Target: Ubiquitin-ribosomal protein eL40 fusion protein, from Ixodidae

Target sequence: MQVFVKSLDGRTVTLDLCSGDSVAAVKRGLEERTGLPCDEQRLLFGGRQLADEDSVQPGCTLHLNLRLVGGVIEPSLRILAQKYNCDKMICRKCYARLHPKATNCRKRKCGHSNNLRPKKKLK

Starting binder, the first reference: SALRAMLREARDQAGPGVEDEADFRRIMRVIRRYAREAARNPERRIYYIYQIAKIMVIFGGFKDEDIDEVERLINQ

In silico complex, binder last:
């Protein structure tokens, strides 16, 4: 059966599933094609995230969402990430990460809110 | 484009940016390497774009010109 997976860059990956119709089978097929680990994949249908044991219909289009926060990054950049992660301001309305000295959010969706808090860092 | 929109969204989740020019150049060198790999490897393209997006979420300060360069490299 065919399943279509639309990725975040707007391209669609076509998967031919031979061994089942589960979301888990879709994730394994996508990992084999693209190298994305199954545990970093989030598959959505109609805006709802699917569980691994859910079934999919032939010819359906799923949307791939990726876990960007907490994922593994290039090891050479991890030290830099620690350096730049500790002194940020957070918009209380849209949760944007802002300059440590920011007085207003740069985001339009919150109306450039001045409702900010310092980002808490856990050691 | 959808790619440009995705990269802008990743940048917008991050903070205001890396202040040290040498650190920024190190970060951009990794991003450009991944962008070139995405261009060379159509089957693995989304993997490398995902790596770039993760980096952009962690670090900020990417200007529209930087995003244009990265998109151009990915699509070459």
């Amino acid at each position: 059966m065919q399943v279509f997976v639309k990725s975040l860059d707007g391209r669609t990956v076509t998967l031919d599933l031979c061994s089942g119709d589960s979301v888990a089978a879709v994730k394994r097929g996508l990992e084999e094609r693209t190298g994305l680990p199954c545990d970093e994949q989030r598959l959505l249908f109609g805006g709802r995230q699917l569980a691994d044991e859910d079934s999919v219909q032939p010819g359906c289009t799923l949307h791939l969402n990726l876990r960007l926060v907490g994922g593994v990054i290039e090891p050479s950049l991890r030290i830099l990430a620690q350096k730049y992660n500790c002194d940020k301001m957070i918009c209380r309305k849209c949760y944007a990460r802002l300059h440590p000295k920011a007085t207003n959010c740069r985001k339009r969706k919150c109306g450039h809110s001045n409702n900010l808090r310092p980002k808490k860092k856990l050691k | 484009s959808a790619l440009r929109a995705m990269l802008r969204e990743a940048r917008d989740q991050a903070g205001p940016g890396v202040e040290d020019e040498a650190d920024f150049r190190r970060i951009m060198r990794v991003i450009r390497r991944y962008a070139r790999e995405a261009a060379r490897n159509p089957e693995r393209r989304i993997y490398y774009i995902y790596q770039i997006a993760k980096i952009m979420v962690i670090f900020g300060g990417f200007k529209d010109e930087d995003i244009d360069e990265v998109e151009r490299l990915i699509n070459q």

The structures and the binding changes described here all come from a computational model; none of them has been observed in an experiment.

## Mutant 1: E19F, V30F

Glu19 sits in the loop between the binder's first and second helices, where it hydrogen-bonds to the target's His99. Val30, on helix 2, rests against the target's Glu74 and Leu77. Both become phenylalanine.

The E19F/V30F mutant is predicted to show stronger binding than the reference, and it becomes the new reference. Phe19 gives up the bond to His99 and lies against the target's Tyr84 instead, while Phe30 keeps the same two neighbors as the valine. Nearby, the binder's Asp20 gains a salt bridge with the target's Lys83. The likely reason is extra aromatic and nonpolar surface against Tyr84 and Leu77, but the two mutations come together and can't be credited separately.

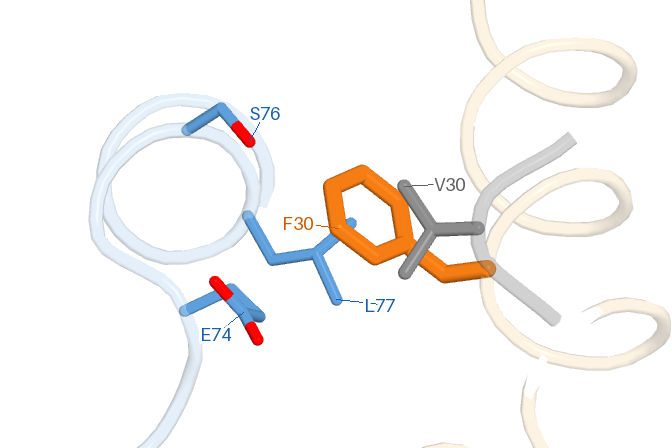
Close-up of V30F, with the old side chain in gray, the new one in orange and the target's Glu74, Ser76 and Leu77 in blue. Only one of the repeated predictions is pictured each time, with dashes for its possible hydrogen bonds; the text follows the consensus of the predictions, so the two can differ.

## Mutant 2: Y34R

Tyr34 is on helix 2 of the binder, one turn beyond Phe30, and hydrogen-bonds to the target's Glu74. Arginine replaces it, putting a positive charge near an acidic residue.

Y34R is predicted to make the binder looser than the reference, which stays as it was. Arg34 hardly meets Glu74, so the opposite charges don't turn into a real contact. Further along, the binder's Lys54 loses its salt bridge with the target's Glu40, although Tyr50 picks up a hydrogen bond to that same residue. The probable cost is a polar contact lost without an equal one in return.

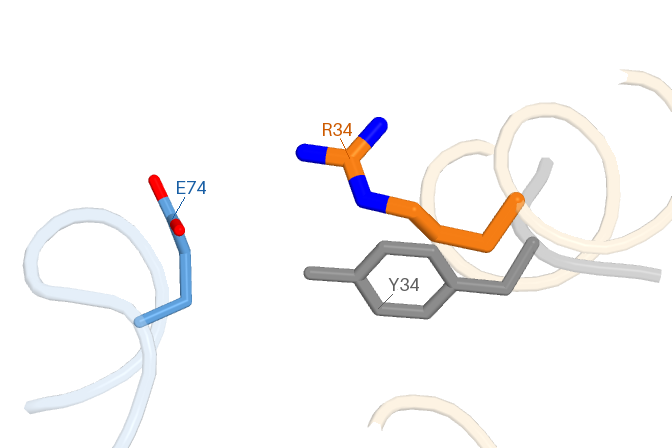
Close-up of Y34R beside the target's Glu74.

## Mutant 3: R26F, F30G, V57N, F59W

Four positions change. On helix 2, Arg26 packs against the target's Leu80, and Phe30 covers Glu74 and Leu77. On helix 3, Val57 has only a marginal contact with Leu66, while Phe59 packs against Leu77, Leu80 and Ala81.

Affinity annotation (R26F/F30G/V57N/F59W): a predicted decline from the reference, which is kept. Phe26 reaches Leu77 as well as Leu80, and Asn57 now lies against Leu68. Gly30, however, touches nothing steadily, and Trp59 retains only Ala81. The binder's Phe19 also loses Tyr84, and Asp20 loses Lys83. A shrunken nonpolar contact around Leu77 is a plausible cause, though the mutant can't say which of the four mutations matters most.

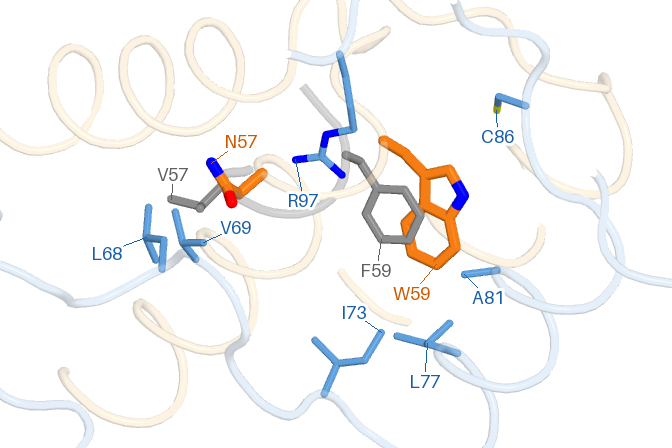
Close-up of F59W and V57N, with the target's Leu68, Val69, Ile73, Leu77, Ala81, Cys86 and Arg97.

## Mutant 4: R45H

Arg45, near the start of helix 3, forms a salt bridge with the target's Asp9. It also lies along the target's Arg11, a neighbor of like charge. Histidine takes its place.

In the R45H mutant, the interaction with the target is predicted to weaken, so the reference doesn't change. His45 hydrogen-bonds to both Asp9 and Arg11 and still packs on Arg11, so contact is not lost outright. Histidine is mostly uncharged at neutral pH, though, and probably pairs less strongly with Asp9 than arginine does. The binder's neighboring Ile46 also loses its contact with the target's Thr34.

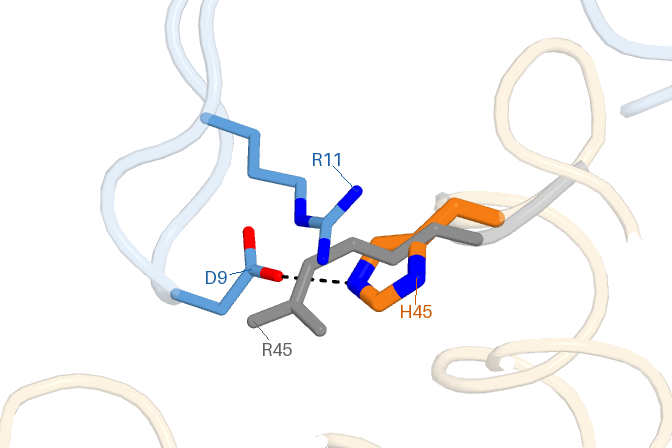
Close-up of R45H with the target's Asp9 and Arg11.

## Mutant 5: E43R

Glu43 is at the beginning of helix 3, on the rim of the interface, with only light contact to the target's Arg33 and Thr34. The mutation to arginine reverses its charge.

The E43R mutation seems to hurt predicted binding, and the reference stands. Arg43 is just as peripheral, grazing Glu32, Arg33 and Thr34. A positive side chain is probably less welcome than a negative one beside Arg33, even with Glu32 close by. With contacts this light, that reading is tentative.

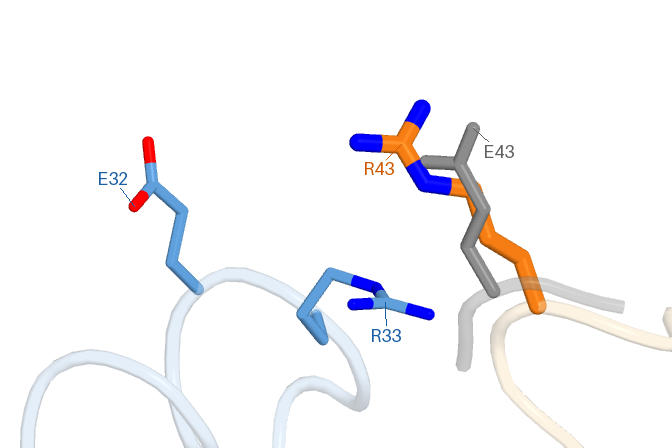
Close-up of E43R with the target's Glu32 and Arg33.

## Mutant 6: P16D

Pro16 belongs to the loop after helix 1 and makes slight contact with the target's Lys88. Aspartate brings a negative charge to a region of the target that is rich in basic residues.

P16D vs. the reference (predicted binding): advantage to the reference, which carries on. On paper the new residue does a lot. Asp16 forms a salt bridge with Arg106, packs against Leu98, His99 and Arg106, and makes backbone hydrogen bonds to Lys88 and Arg97. The contacts therefore don't explain the result. The one loss seen elsewhere, between the binder's Ile46 and the target's Thr34, looks too small to settle it.

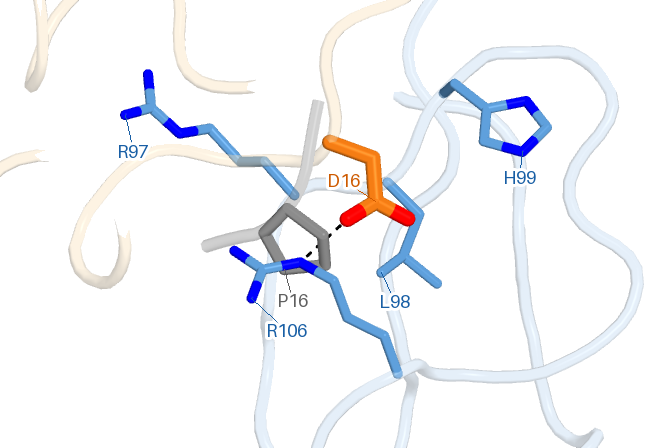
Close-up of P16D with the target's Arg97, Leu98, His99 and Arg106.

## Mutant 7: A14E

Ala14 lies near the end of helix 1. Its backbone hydrogen-bonds to the target's Arg97, but its small side chain adds little. Glutamate extends a negative charge from the same spot.

The A14E mutant is predicted to show stronger binding than the reference, and it takes over as the reference. Glu14 forms a salt bridge with the target's Lys88 in place of the backbone bond to Arg97. The binder's Ala2 and Leu3 move from Asp9 onto Leu8, and the backbone of Asp12 now bonds to Arg106. Since this is a single mutation, the predicted gain belongs to it, most likely through the new pairing of opposite charges.

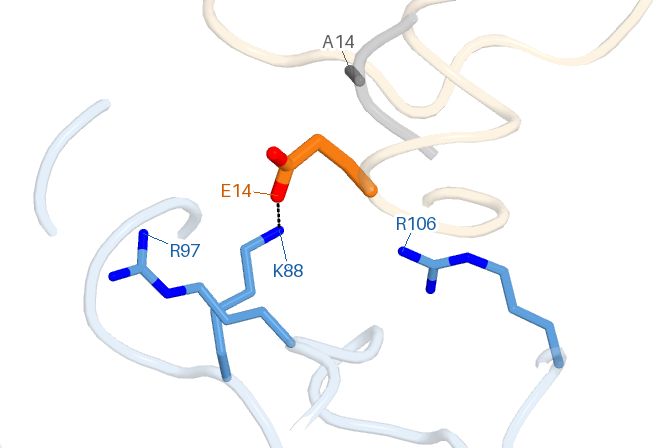
Close-up of A14E with the target's Lys88, Arg97 and Arg106.

## Mutant 8: D12E, F30L

Asp12, on helix 1, hydrogen-bonds through its backbone to the target's Arg106. Phe30 on helix 2 packs on Glu74 and Leu77. The first mutation lengthens an acidic side chain; the second swaps an aromatic ring for a smaller nonpolar group.

D12E/F30L is predicted to make a much looser binder than the reference, which is retained. Glu12 finds a salt bridge with the target's Lys109, and Leu30 keeps both of Phe30's neighbors, so the local contacts look acceptable. The binder as a whole settles differently, however: Arg45 loses its salt bridge with Asp9, and Leu3 leaves Leu8. That shift may account for the large predicted drop, but neither mutation can be singled out as its source.

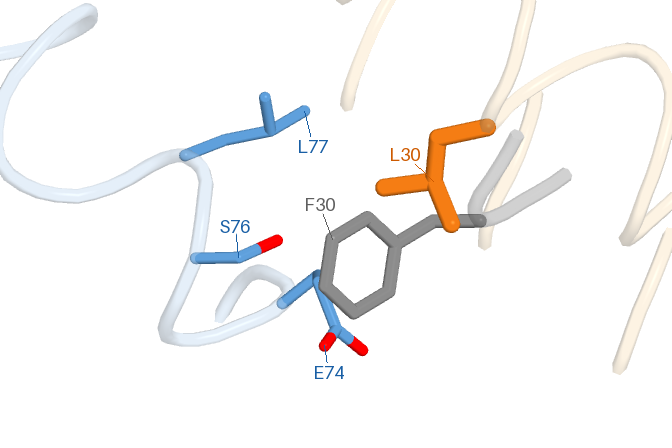
Close-up of F30L with the target's Glu74, Ser76 and Leu77.

## Mutant 9: Q13E, F19E, F30V, V57I

Gln13, on helix 1, makes a backbone hydrogen bond to the target's Arg106. Phe19 lies on Tyr84, Phe30 on Glu74 and Leu77, and Val57 on Leu68. F19E and F30V restore the residues of the starting binder.

Affinity annotation (Q13E/F19E/F30V/V57I): no clear departure from the reference is predicted, so the reference is not replaced. Glu13 forms a salt bridge with the target's Arg97 and touches Val69, while Glu19 packs on His99 instead of Tyr84. Val30 and Ile57 keep their predecessors' neighbors. The binder shifts in its seat, and Ala2 goes from Leu8 to Asp9. Gains and losses may simply offset one another, since the set can't be separated.

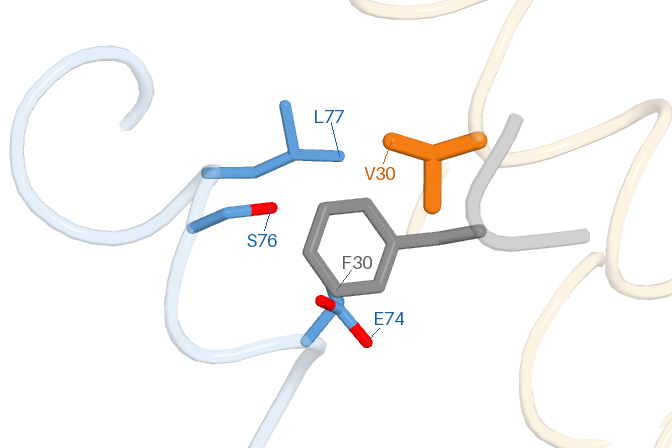
Close-up of F30V with the target's Glu74, Ser76 and Leu77.

## Mutant 10: E14A, F19E, F30V, I58V

Glu14 holds its salt bridge with the target's Lys88, and Phe19 and Phe30 cover Tyr84 and the Glu74/Leu77 pair. Ile58, on helix 3, packs on Gly71 and Ile73, and its backbone hydrogen-bonds to Asn85.

In the E14A/F19E/F30V/I58V mutant, the interaction with the target is predicted to weaken, and the reference remains in place. Ala14 has only a backbone bond to Arg106, Glu19 scarcely meets Tyr84 or His99, and Val30 stays on Glu74 and Leu77. Val58 touches Ile73 and Ala81. Losing the charge opposite Lys88 is a reasonable suspect, but three other mutations accompany it.

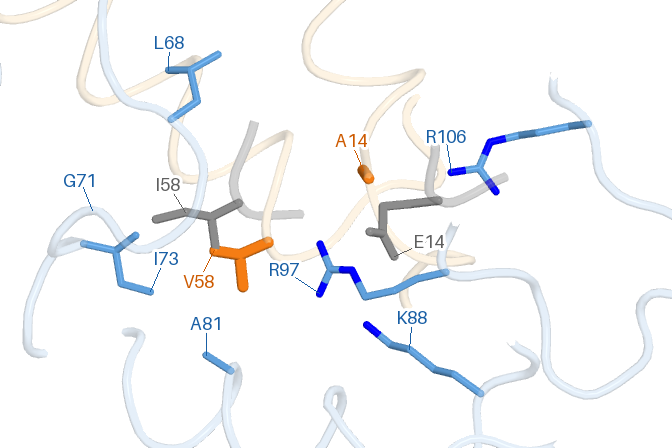
Close-up of I58V and E14A, with the target's Leu68, Gly71, Ile73, Ala81, Lys88, Arg97 and Arg106.

## Mutant 11: D12G

Asp12 contributes its backbone hydrogen bond to the target's Arg106 from helix 1. Glycine removes the side chain altogether.

The D12G mutation seems to hurt predicted binding, leaving the reference unchanged. Gly12 has no lasting contact with the target, and the backbone bond from the binder's Gln13 to Arg106 disappears too. The whole binder moves, with Ala2 and Leu3 coming off Leu8. Glycine is flexible and tends to destabilize helices, which may be why the effect spreads beyond the mutated position.

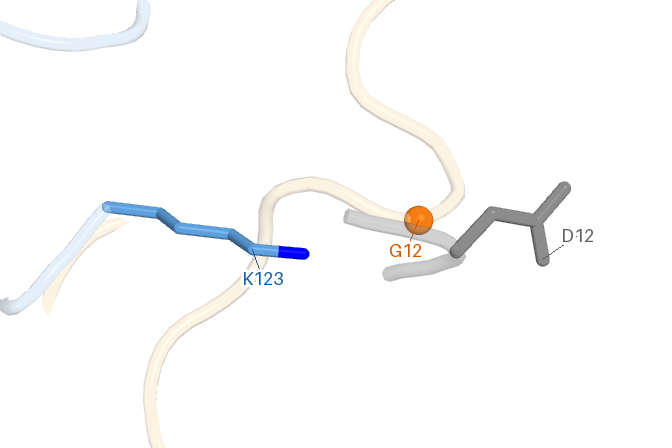
Close-up of D12G with the target's Lys123.

## Mutant 12: F19L, I58V

Phe19 packs on the target's Tyr84 from the loop. Ile58 sits on Gly71 and Ile73, with its backbone bonded to Asn85. Both mutations keep a nonpolar side chain but make it smaller.

F19L/I58V vs. the reference (predicted binding): advantage to the reference, which is kept. Leu19 still lies on Tyr84, without an aromatic ring, and Val58 holds only Ile73. The binder also shifts, and Asp12 loses its backbone bond to Arg106. Reduced nonpolar surface is the likely cause, shared between the two positions in unknown proportion.

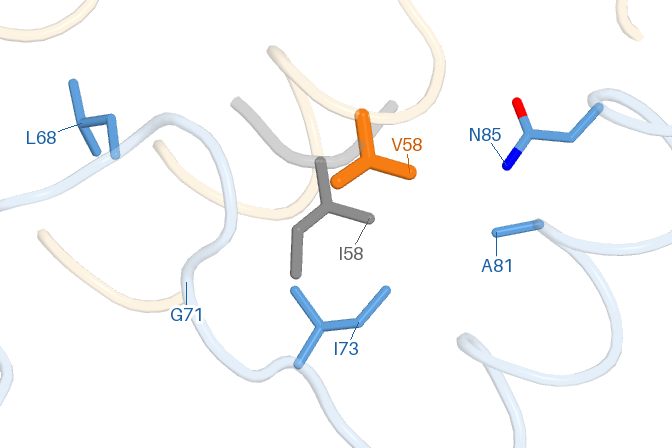
Close-up of I58V with the target's Leu68, Gly71, Ile73, Ala81 and Asn85.

## Mutant 13: Q13R, V18F, I55T, V57I

Gln13 makes its backbone bond to the target's Arg106, and Val18, in the loop, packs on His99. On helix 3, Ile55 touches Leu77 and Val57 touches Leu68.

The Q13R/V18F/I55T/V57I mutant is predicted to show stronger binding than the reference, and it becomes the reference. Phe18 spreads over Tyr84, His99 and Pro100, and Ile57 stays on Leu68. Arg13 and Thr55 have only faint contact. Elsewhere in the binder, Arg33 gains a salt bridge with Glu74 and Gln51 a hydrogen bond to Glu40, while Tyr34 loses its bond to Glu74. Phe18's larger aromatic surface is the most visible local gain, but its share of the credit isn't isolated.

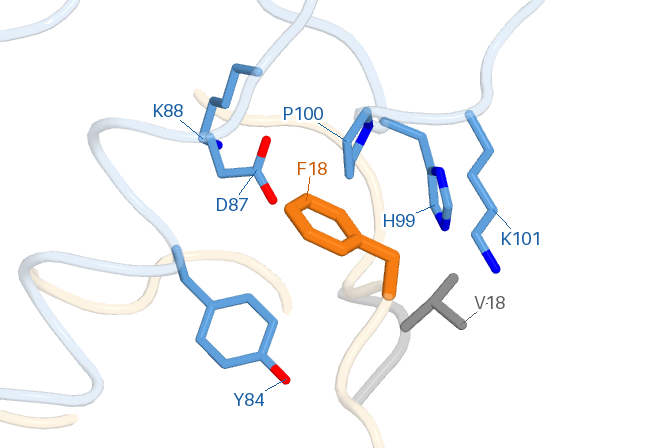
Close-up of V18F with the target's Tyr84, Asp87, Lys88, His99, Pro100 and Lys101.

## Mutant 14: A2F

Ala2, at the start of helix 1, is a small residue resting on the target's Leu8. Phenylalanine is far bulkier.

A2F is predicted to make the binder looser than the reference, which is maintained. Phe2 packs on Asp9 rather than Leu8, the binder's Leu3 also leaves Leu8, and Tyr50 loses Ser7. The ring is probably too large to share the Leu8 surface as the alanine does, and a charged aspartate is a poor partner for it.

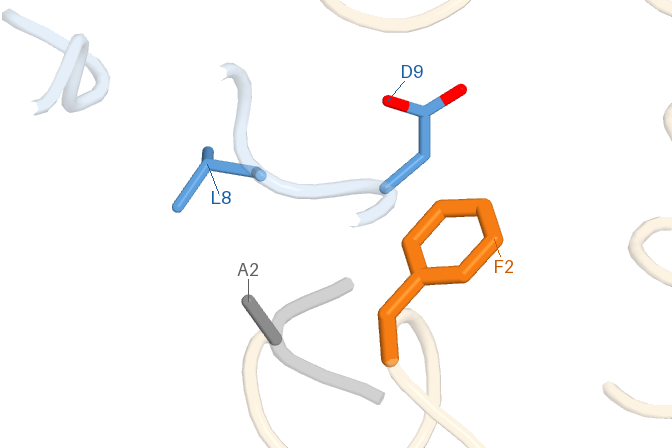
Close-up of A2F with the target's Leu8 and Asp9.

## Mutant 15: E14Q, F18Q, I46V, Q51R

In the reference, Glu14 forms salt bridges with the target's Lys88 and Arg97, and Phe18 covers Tyr84, His99 and Pro100. On helix 3, Ile46 packs on Ser7 and Thr34, and Gln51 hydrogen-bonds to Glu40.

Affinity annotation (E14Q/F18Q/I46V/Q51R): a large predicted decline from the reference, which stays. Gln14 hydrogen-bonds to Asn85 but has no charge to offer the basic residues, and Gln18 barely reaches Tyr84. Val46 sits on Thr34 and Leu36. Arg51 forms a salt bridge with Glu74, while Arg33 loses its own. The binder shifts as well. Lost charge pairing and lost aromatic surface are both likely contributors, with no way to rank them.

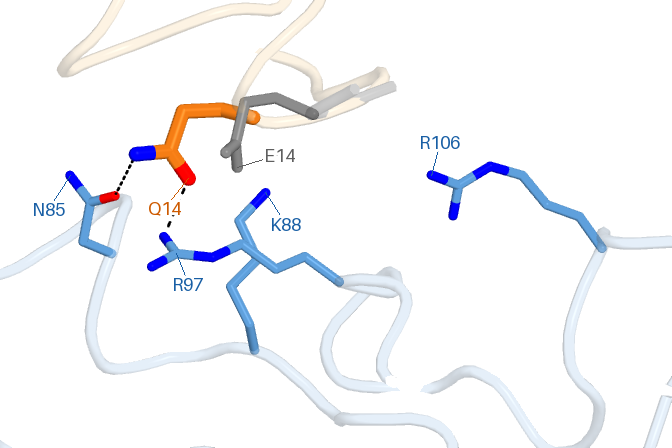
Close-up of E14Q with the target's Asn85, Lys88, Arg97 and Arg106.

## Mutant 16: R33E, I46E, Y50M, I57N

Arg33, on helix 2, pairs with the target's Glu74. On helix 3, Ile46 packs on Ser7 and Thr34, and Ile57 on Leu68. Tyr50 is the broadest contact of the four, touching Ser7, Leu8, Leu36, Leu64, Asn65 and Leu66 and hydrogen-bonding to the backbone of Leu8 and Leu64.

In the R33E/I46E/Y50M/I57N mutant, the interaction with the target is predicted to be strongly weakened, and the reference holds. Glu33 has no steady contact, Met50 keeps just Leu36 and Leu66, and Asn57 hardly meets Leu68. Glu46 bonds to Ser7 but lies close to Asp9, another negative charge. The binder also moves, pulling Ala2, Leu3 and Met6 off Leu8. Polar or charged groups on a largely nonpolar surface are a likely cause, though the four effects can't be separated.

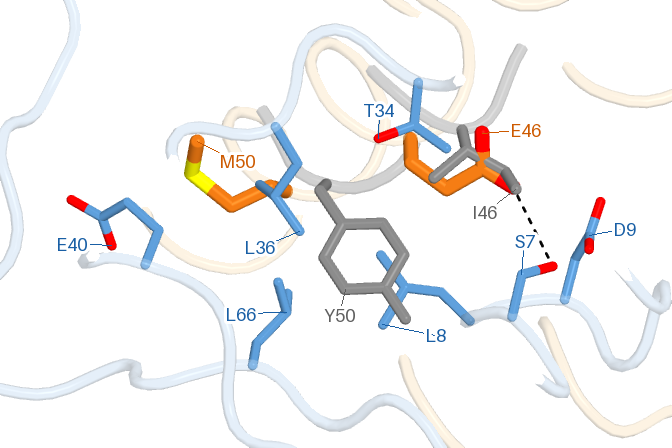
Close-up of Y50M and I46E, with the target's Ser7, Leu8, Asp9, Thr34, Leu36, Glu40 and Leu66.

## The final binder

The last reference, Q13R/V18F/I55T/V57I, is the best design overall, with a large predicted improvement over the starting binder. It also carries A14E, E19F and V30F.

Final binder sequence: SALRAMLREARDREGPGFFDEADFRRIMRFIRRYAREAARNPERRIYYIYQIAKTMIIFGGFKDEDIDEVERLINQ

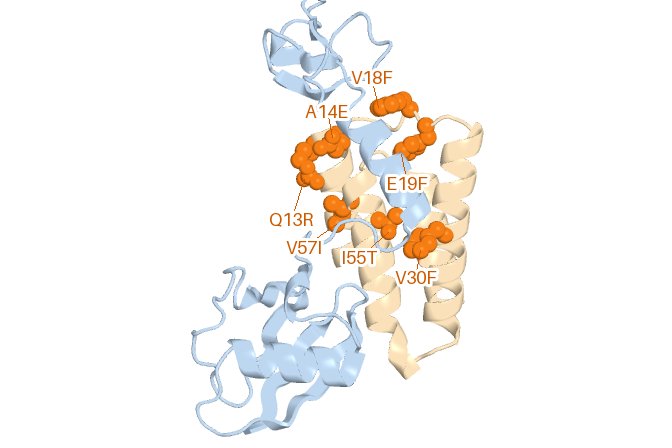
The whole final complex, with the target in pale blue, the binder in pale orange and the side chains that differ from the start as orange spheres.

## What this target wants from a binder

The clearest lesson is at position 14. The predictions favor a negative side chain facing the target's Lys88 and Arg97: A14E is predicted to help on its own, and both mutants that remove the charge lose ground, though in company with other mutations.

Around Tyr84, His99 and Pro100, they favor aromatic residues at 18 and 19. The support is weaker, because these changes always come in sets and one set with Glu19 ties. Position 30 seems to need a nonpolar side chain against Leu77, but whether Phe beats Val is unresolved.

On helix 3, Arg45 is predicted to suit Asp9 better than histidine does. Tyr50, Ile46 and a nonpolar residue at 57 appear to serve the Leu8, Leu36, Leu66 and Leu68 surface, though their replacements were tested only in groups. Ile58 looks preferable to valine, with the same caveat.

Single mutations also favor keeping Ala2, Asp12, Pro16, Tyr34 and Glu43. What the predictions advise against is bulk at position 2, glycine at position 12, and polar groups over the leucines. A new salt bridge is no guarantee either: P16D gains one and is still predicted to bind less well.